User: The target is the serine/threonine-protein kinase RsbW, and the binder is a nanobody. How does the starting design sit?

Target sequence: MTTPEQVGTDVDVIEVRTPADVAYVSTLRLTAASLASRCDLTIDDIEDLRLAVDEACALLLPHATVSSPLDARFEVGAGELRVHTSVATSGPADPDRDGFAWTVLGALATAVDVDAGADRLTITVAKKREPQ

Starting nanobody: QVQLQESGGGLVQPGGSLRLSCAASGFTLDLYFLSWVRQAPGEGREWVSSILVSSGRTYYADSVKGRFTIARDNVKNTLYLLMDSLKSDDTAVYYCARYLFFAGGTLSWGQGTQVTVSS

Backbone model:
């Protein structure tokens, strides 16, 4: 299944591609904040997710091949924003899974996942409105 | 240079309470993520709780929610962990950590303080 328009889901998908350069991470951060405001997330949840996207990108960029873009896929749902960020890599990347940045991501995000494939590293962060 | 110094550990019976302190010096920047992390003998470090200085928002590991409270005194520049309803599996060295949100993050650790929960 590669064509999401055939699936009757309540999730809108926005894709952004930038150069894999720290100068453009702010574009992804601003996009995340804008889309999170449509997800019935609190201001604090939006701040958390924005910081999580920054940190995810910071973890990806050192692994990007010279020609790789920075790819982001935003899944906008009711009460949840899910962000998949990725770069192309030369073989499986080692993202230093014991590093404290992952602890920070886990605290800021409702869900964090990493997929270190043969030629692509993907970090997924999600923020879901917490029950009060 | 940031310096972090923990205190307040000790021996306590199950069900008891302790307050840990972490005195911080060096910086007034508001992009810090201040944390408590613990390490039991023979185990890896386990995140316990954090506060985001810019918003004051607090975060807790599921294992400590409802029992532990993180707080910061901005005047004294001191981070606290109030631990209630302590259990034997809370026994660990507790570390204070500061994470700065820029360019790969700058991480500073304290020396740790021992908490032992034993009957």
């Amino acid at each position: 299944m590669t064509t999401p328009e055939q699936v009757g889901t309540d999730v809108d998908v926005i894709e952004v591609r930038t150069p894999a350069d720290v100068a453009y991470v702010s574009t992804l951060r601003l996009t995340a904040a804008s889309l999170a405001s449509r997800c019935d997330l609190t201001i604090d949840d939006i701040e958390d997710l924005r910081l999580a996207v920054d940190e995810a990108c910071a973890l990806l960029l050192p692994h990007a091949t010279v020609s790789s873009p920075l790819d982001a896929r935003f899944e906008v749902g009711a009460g949840e924003l899910r962000v998949h960020t990725s770069v192309a890599t030369s073989g499986p990347a080692d993202p230093d899974r014991d590093g404290f940045a992952w602890t920070v991501l886990g605290a800021l995000a409702t869900a964090v996942d990493v997929d270190a494939g043969a030629d692509r590293l993907t970090i997924t962060v999600a923020k879901k409105r917490e029950p009060q | 240079q940031v310096q972090l110094q923990e205190s307040g550990g000790g021996l306590v019976q199950p069900g008891g309470s302790l307050r840990l302190s972490c005195a911080a010096s060096g910086f007034t920047l508001d992009l810090y993520f201040l944390s408590w992390v613990r390490q039991a003998p023979g185990e890896g470090r386990e995140w316990v709780s954090s506060i985001l200085v810019s918003s004051g928002r607090t975060y807790y590991a599921d294992s400590v929610k409802g029992r532990f409270t993180i707080a910061r005194d901005n005047v004294k520049n001191t981070l606290y962990l109030l631990m209630d309803s302590l259990k034997s599996d809370d026994t660990a060295v507790y570390y204070c950590a500061r994470y700065l949100f820029f360019a790969g993050g700058t991480l500073s650790w304290g020396q740790g303080t021992q908490v032992t929960v034993s009957s």

Advisor: All structures and outcomes here are computed, with no experimental confirmation. Numbering runs sequentially along each chain, without an antibody scheme.

The nanobody covers a helical surface that is part hydrophobic, part acidic. Its Val37, Leu107 and Trp109 gather around the target's Phe100, while its Phe33 and Trp47 between them cover the target's Thr103, Val104 and Ala107.

In CDR3, Tyr99 hydrogen-bonds to the target's Glu55 and touches Phe100, Ala101 and Val104. The binder's Phe101 lies against the target's Leu51, Glu55, Val104 and Leu108. In CDR2, Arg57 forms salt bridges with the target's Asp45 and Asp48, while Ser54 and Tyr59 hydrogen-bond to the target's Glu47 and Asp48, respectively.

User: Each step mutates the parent sequence, meaning the best nanobody so far. What does tryptophan in place of Phe101 do?

Advisor: It ranks far worse. Phenylalanine fits among the target's Leu51, Val104 and Leu108, whereas tryptophan leaves the nanobody without a reliable predicted placement. The larger ring may be too bulky for that space.

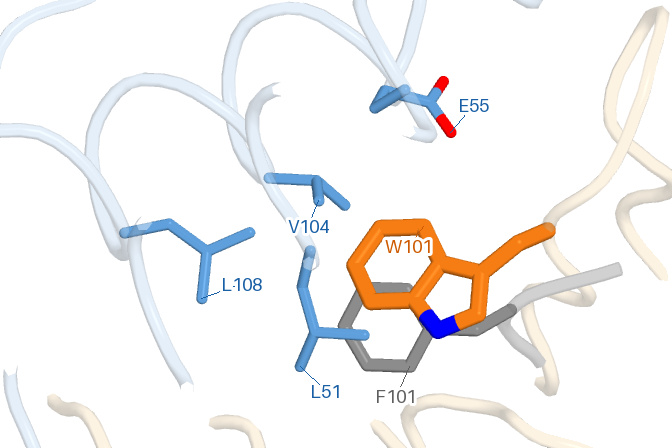
Tryptophan in place of Phe101, with the old side chain gray, the new one orange and target Leu51, Glu55, Val104 and Leu108 blue. Dashes in these pictures mark polar contacts in a single prediction; the text counts only contacts that most of the models share.

User: What about aspartate in place of Phe33, asparagine in place of Ser54 and arginine in place of Tyr99?

Advisor: Together they rank far worse, and the complex becomes uncertain. Two rings that cover the target's Val104 turn into charged groups, plausibly a poor match for a hydrophobic patch. The serine bonding to the target's Glu47 also changes, so no single mutation takes the blame.

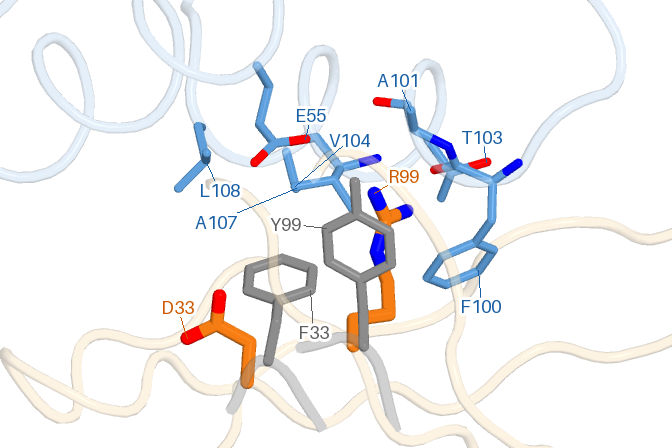
Arginine in place of Tyr99 and aspartate in place of Phe33, overlaid on the parent's pose near target Glu55, Phe100 and Val104.

User: And tyrosine in place of both Ser54 and Arg57, with serine in place of Leu107?

Advisor: This variant also ranks far worse, with no dependable pose. It gives up arginine's positive charge beside the target's aspartates and a hydrophobic partner for the target's Phe100. Either loss could matter, as could the added bulk at binder position 54.

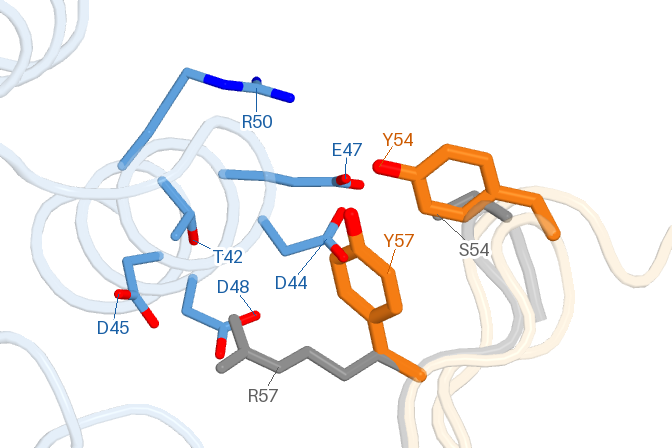
Tyrosine in place of Arg57 and Ser54, overlaid on the parent's pose near target Asp44, Asp45, Glu47 and Asp48.

User: How does isoleucine in place of Leu107 fare?

Advisor: It ranks better and becomes the parent sequence. Both side chains touch the target's Phe100, so the different branching may help by adjusting the fit elsewhere. The binder's Leu31 now reaches target Leu51, Arg57 gains a salt bridge to target Asp44, and Phe33 trades target Ala107 for Leu108. The binder's Ser54 loses its hydrogen bond.

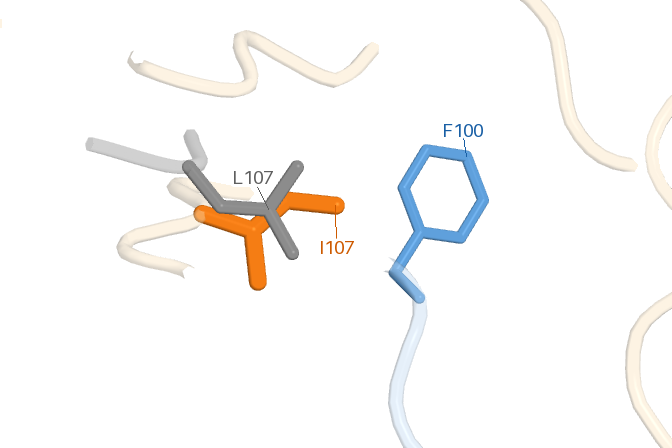
Isoleucine in place of Leu107, beside target Phe100.

User: What happens with tryptophan in place of Leu31, leucine in place of Phe33 and glutamine in place of Phe102?

Advisor: The result ranks far worse, and the nanobody shifts. Its residue 31 leaves the target's Leu51 for Arg29 and Arg50, while residue 33 keeps only target Val104. In the parent, Phe102 rests on the target's Leu51, Asp54 and Glu55, with a backbone hydrogen bond to Glu55; glutamine makes no lasting contact. Reduced aromatic packing is a possible cause, though the mutations cannot be separated.

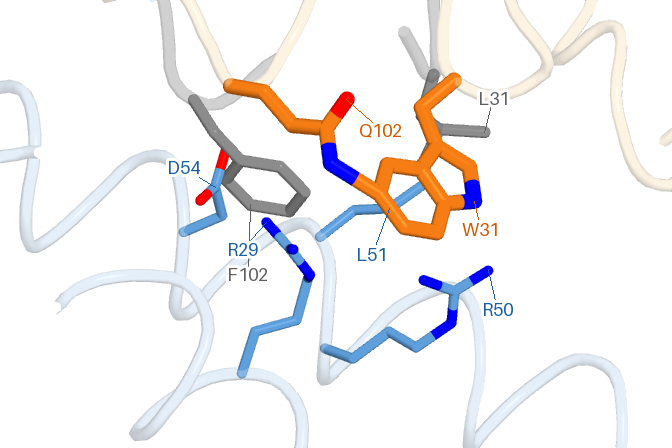
Glutamine in place of Phe102 and tryptophan in place of Leu31, with the parent overlaid on the new pose near target Arg29, Arg50, Leu51 and Asp54.

User: What about glycine in place of Phe102?

Advisor: That ranks worse. The backbone hydrogen bond to the target's Glu55 survives, but the ring's packing disappears, suggesting that the side chain contributes something of its own.

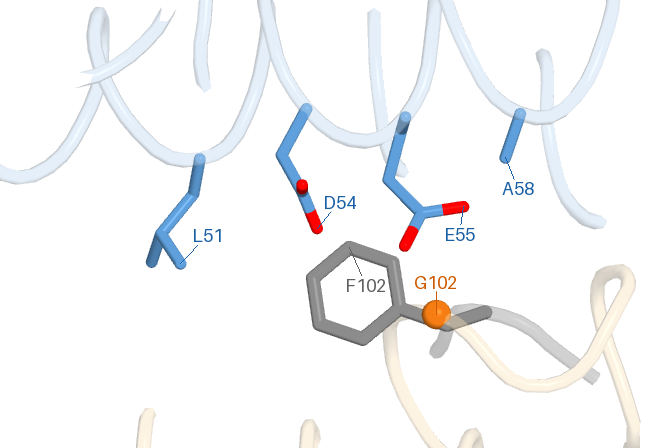
Glycine in place of Phe102, near target Leu51, Asp54, Glu55 and Ala58.

User: Suppose glycine in place of Phe102 comes with glycine in place of Asp30 and asparagine in place of Leu31?

Advisor: The combination ranks about the same as the parent sequence, which stays. Gly102 again keeps only its backbone bond, residue 30 has no stable contact in either form, and Asn31 merely grazes the target's Leu51. The CDR1 mutations appear to offset the missing ring, but the contacts do not show how.

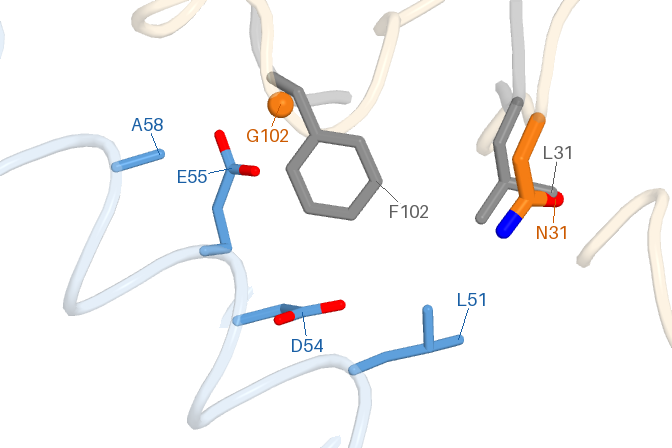
Glycine in place of Phe102 and asparagine in place of Leu31, near target Leu51, Asp54 and Glu55.

User: And methionine in place of Tyr99?

Advisor: Methionine ranks far worse and yields no trustworthy placement. Although hydrophobic, it lacks both the hydroxyl that bonds to the target's Glu55 and the flat ring that meets Phe100 and Val104, which may explain the drop.

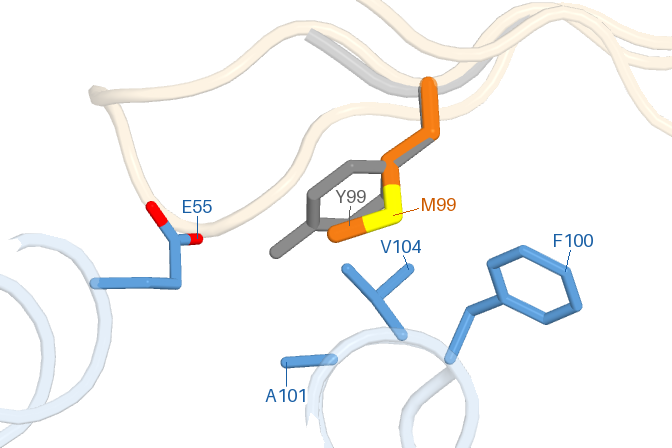
Methionine in place of Tyr99, overlaid on the parent's pose near target Glu55, Phe100, Ala101 and Val104.

User: What comes of a step with isoleucine in place of Leu52, asparagine in place of Ser55 and serine in place of Ala103?

Advisor: It ranks better, and all three mutations join the parent sequence. Where Leu52 rests on the target's Leu51, isoleucine only brushes Leu51 and Leu108. Binder residues 55 and 103 have no persistent contact before or after. Elsewhere, the binder's Ser35 gains contact with target Phe100, while its Leu31, Phe33 and Arg57 each lose some packing. These changes do not clearly explain the gain, and no one mutation can be credited.

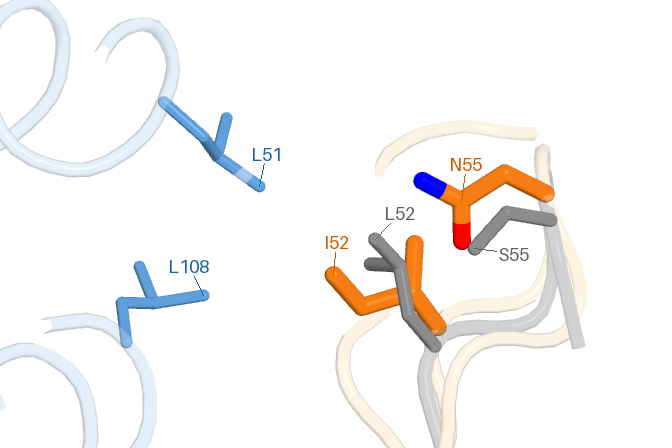
Isoleucine in place of Leu52 and asparagine in place of Ser55, with target Leu51 and Leu108.

User: How about asparagine in place of Leu31 on its own?

Advisor: The ranking is essentially unchanged, so the parent keeps leucine. Neither residue holds a contact with the target in this background, which probably makes the position tolerant.

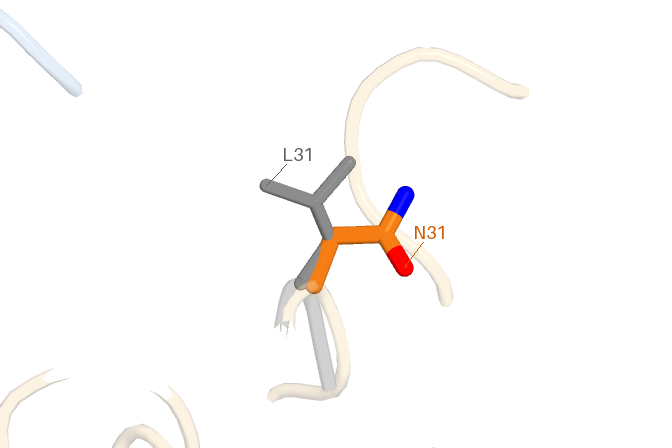
Asparagine in place of Leu31, with no target residue near enough to draw.

User: What does asparagine in place of Tyr99 do?

Advisor: It ranks far worse, leaving the pose unresolved. Asparagine can form hydrogen bonds, but is probably too short to reach the target's Glu55 while covering Phe100 and Val104. Taken with methionine, this suggests that neither polarity nor hydrophobicity alone suffices.

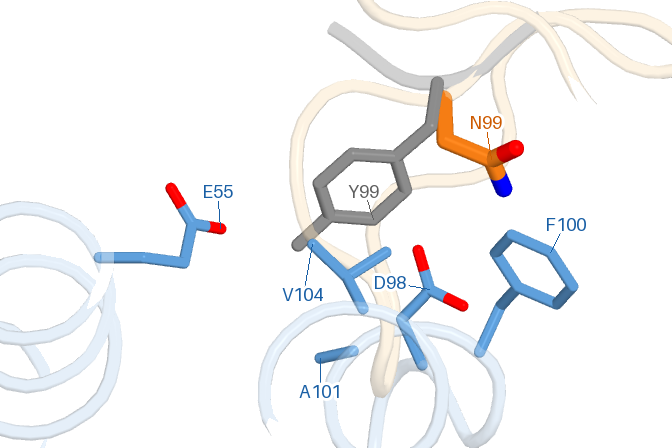
Asparagine in place of Tyr99, overlaid on the parent's pose near target Glu55, Phe100 and Val104.

User: And lysine in place of Phe102?

Advisor: Lysine ranks worse. In this parent, phenylalanine lies against the target's Asp54 and Ala58 and bonds through its backbone to Glu55. A positive charge might seem suited to those acids, yet lysine settles on nothing. As with glycine alone, losing the ring's packing is a likely cost.

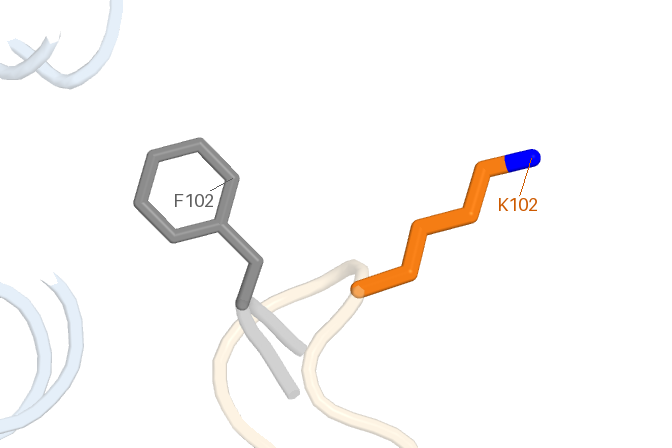
Lysine in place of Phe102, with the parent overlaid on the new pose and no target residue near enough to draw.

User: What about leucine in place of Tyr59?

Advisor: The design ranks far worse and cannot be placed with confidence. Tyrosine hydrogen-bonds to the target's Asp48 while touching Ala107 and Leu108. Leucine is shorter and has no hydroxyl, so it presumably cannot serve both the acidic and hydrophobic surfaces.

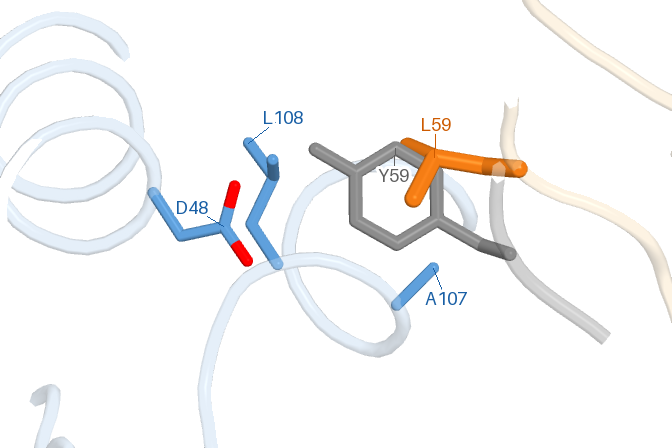
Leucine in place of Tyr59, near target Asp48, Ala107 and Leu108.

User: How does glycine in place of Ser35 turn out?

Advisor: It ranks far worse, with no convincing pose. Serine touches the target's Phe100; glycine removes that side chain and may also loosen the nanobody's backbone. So small a contact does not obviously account for so large a drop.

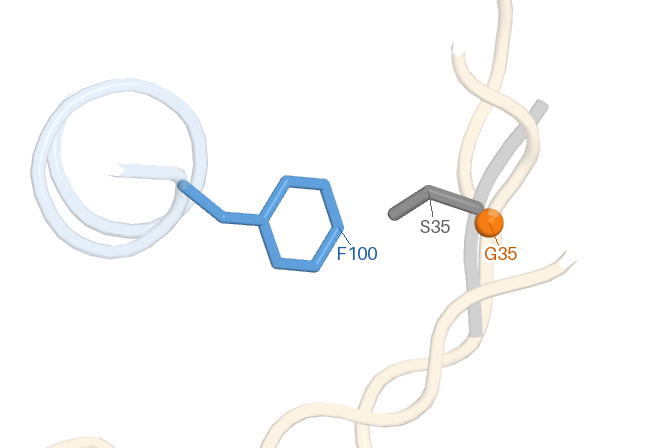
Glycine in place of Ser35, beside target Phe100.

User: And glutamate in place of Arg57, aspartate in place of Tyr59 and phenylalanine in place of Tyr99?

Advisor: This set ranks far worse, and its placement is unreliable. The parent's Arg57 pairs with target Asp44 and Asp48, and its Tyr59 bonds to Asp48, so acids at those positions probably bring repulsion. Phenylalanine also lacks the hydroxyl for target Glu55, but this step does not isolate that effect.

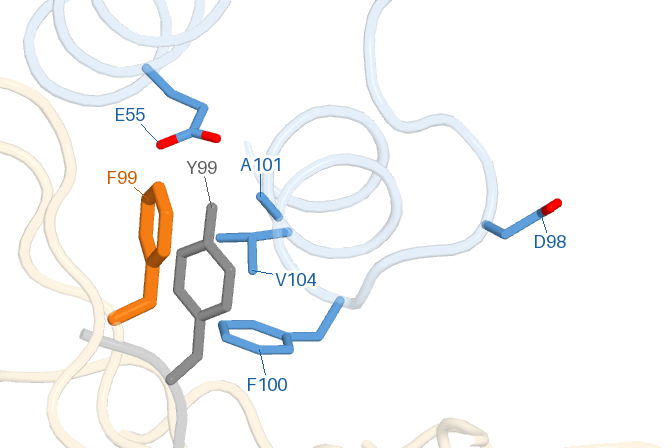
Phenylalanine in place of Tyr99, near target Glu55, Phe100 and Val104.

User: Which design is best overall, and what does this target want from a binder?

Advisor: The best carries isoleucine in place of both Leu52 and Leu107, asparagine in place of Ser55 and serine in place of Ala103. It ranks far better than the start, with a confidently predicted interface.

Final nanobody: QVQLQESGGGLVQPGGSLRLSCAASGFTLDLYFLSWVRQAPGEGREWVSSIIVSNGRTYYADSVKGRFTIARDNVKNTLYLLMDSLKSDDTAVYYCARYLFFSGGTISWGQGTQVTVSS

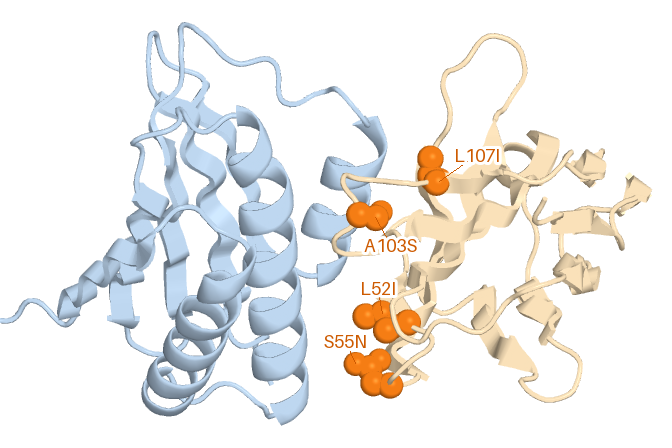
The final complex, with the target pale blue, the binder pale orange and side chains that differ from the start as orange spheres.

The predictions favor a close, largely hydrophobic fit around the target's Phe100, supplied by the binder's Phe33, Ser35, Val37, Tyr99, Ile107 and Trp109, with isoleucine preferred to leucine at 107. The binder's Trp47 and Phe101 extend that cover, and its Phe102 adds packing that seems useful, though its loss can be offset.

Where the hydrophobic surface meets the acidic one, they favor tyrosines at binder positions 59 and 99, each combining a ring with a hydrogen bond to a target acid. Arginine at binder position 57 complements the target's Asp44 and Asp48, although it is never mutated alone.

In the binder, the predictions argue against tryptophan at 101, glycine at 35 and nonaromatic replacements for either tyrosine. Less certainly, they disfavor charges over the hydrophobic patch and acids facing the target's aspartates.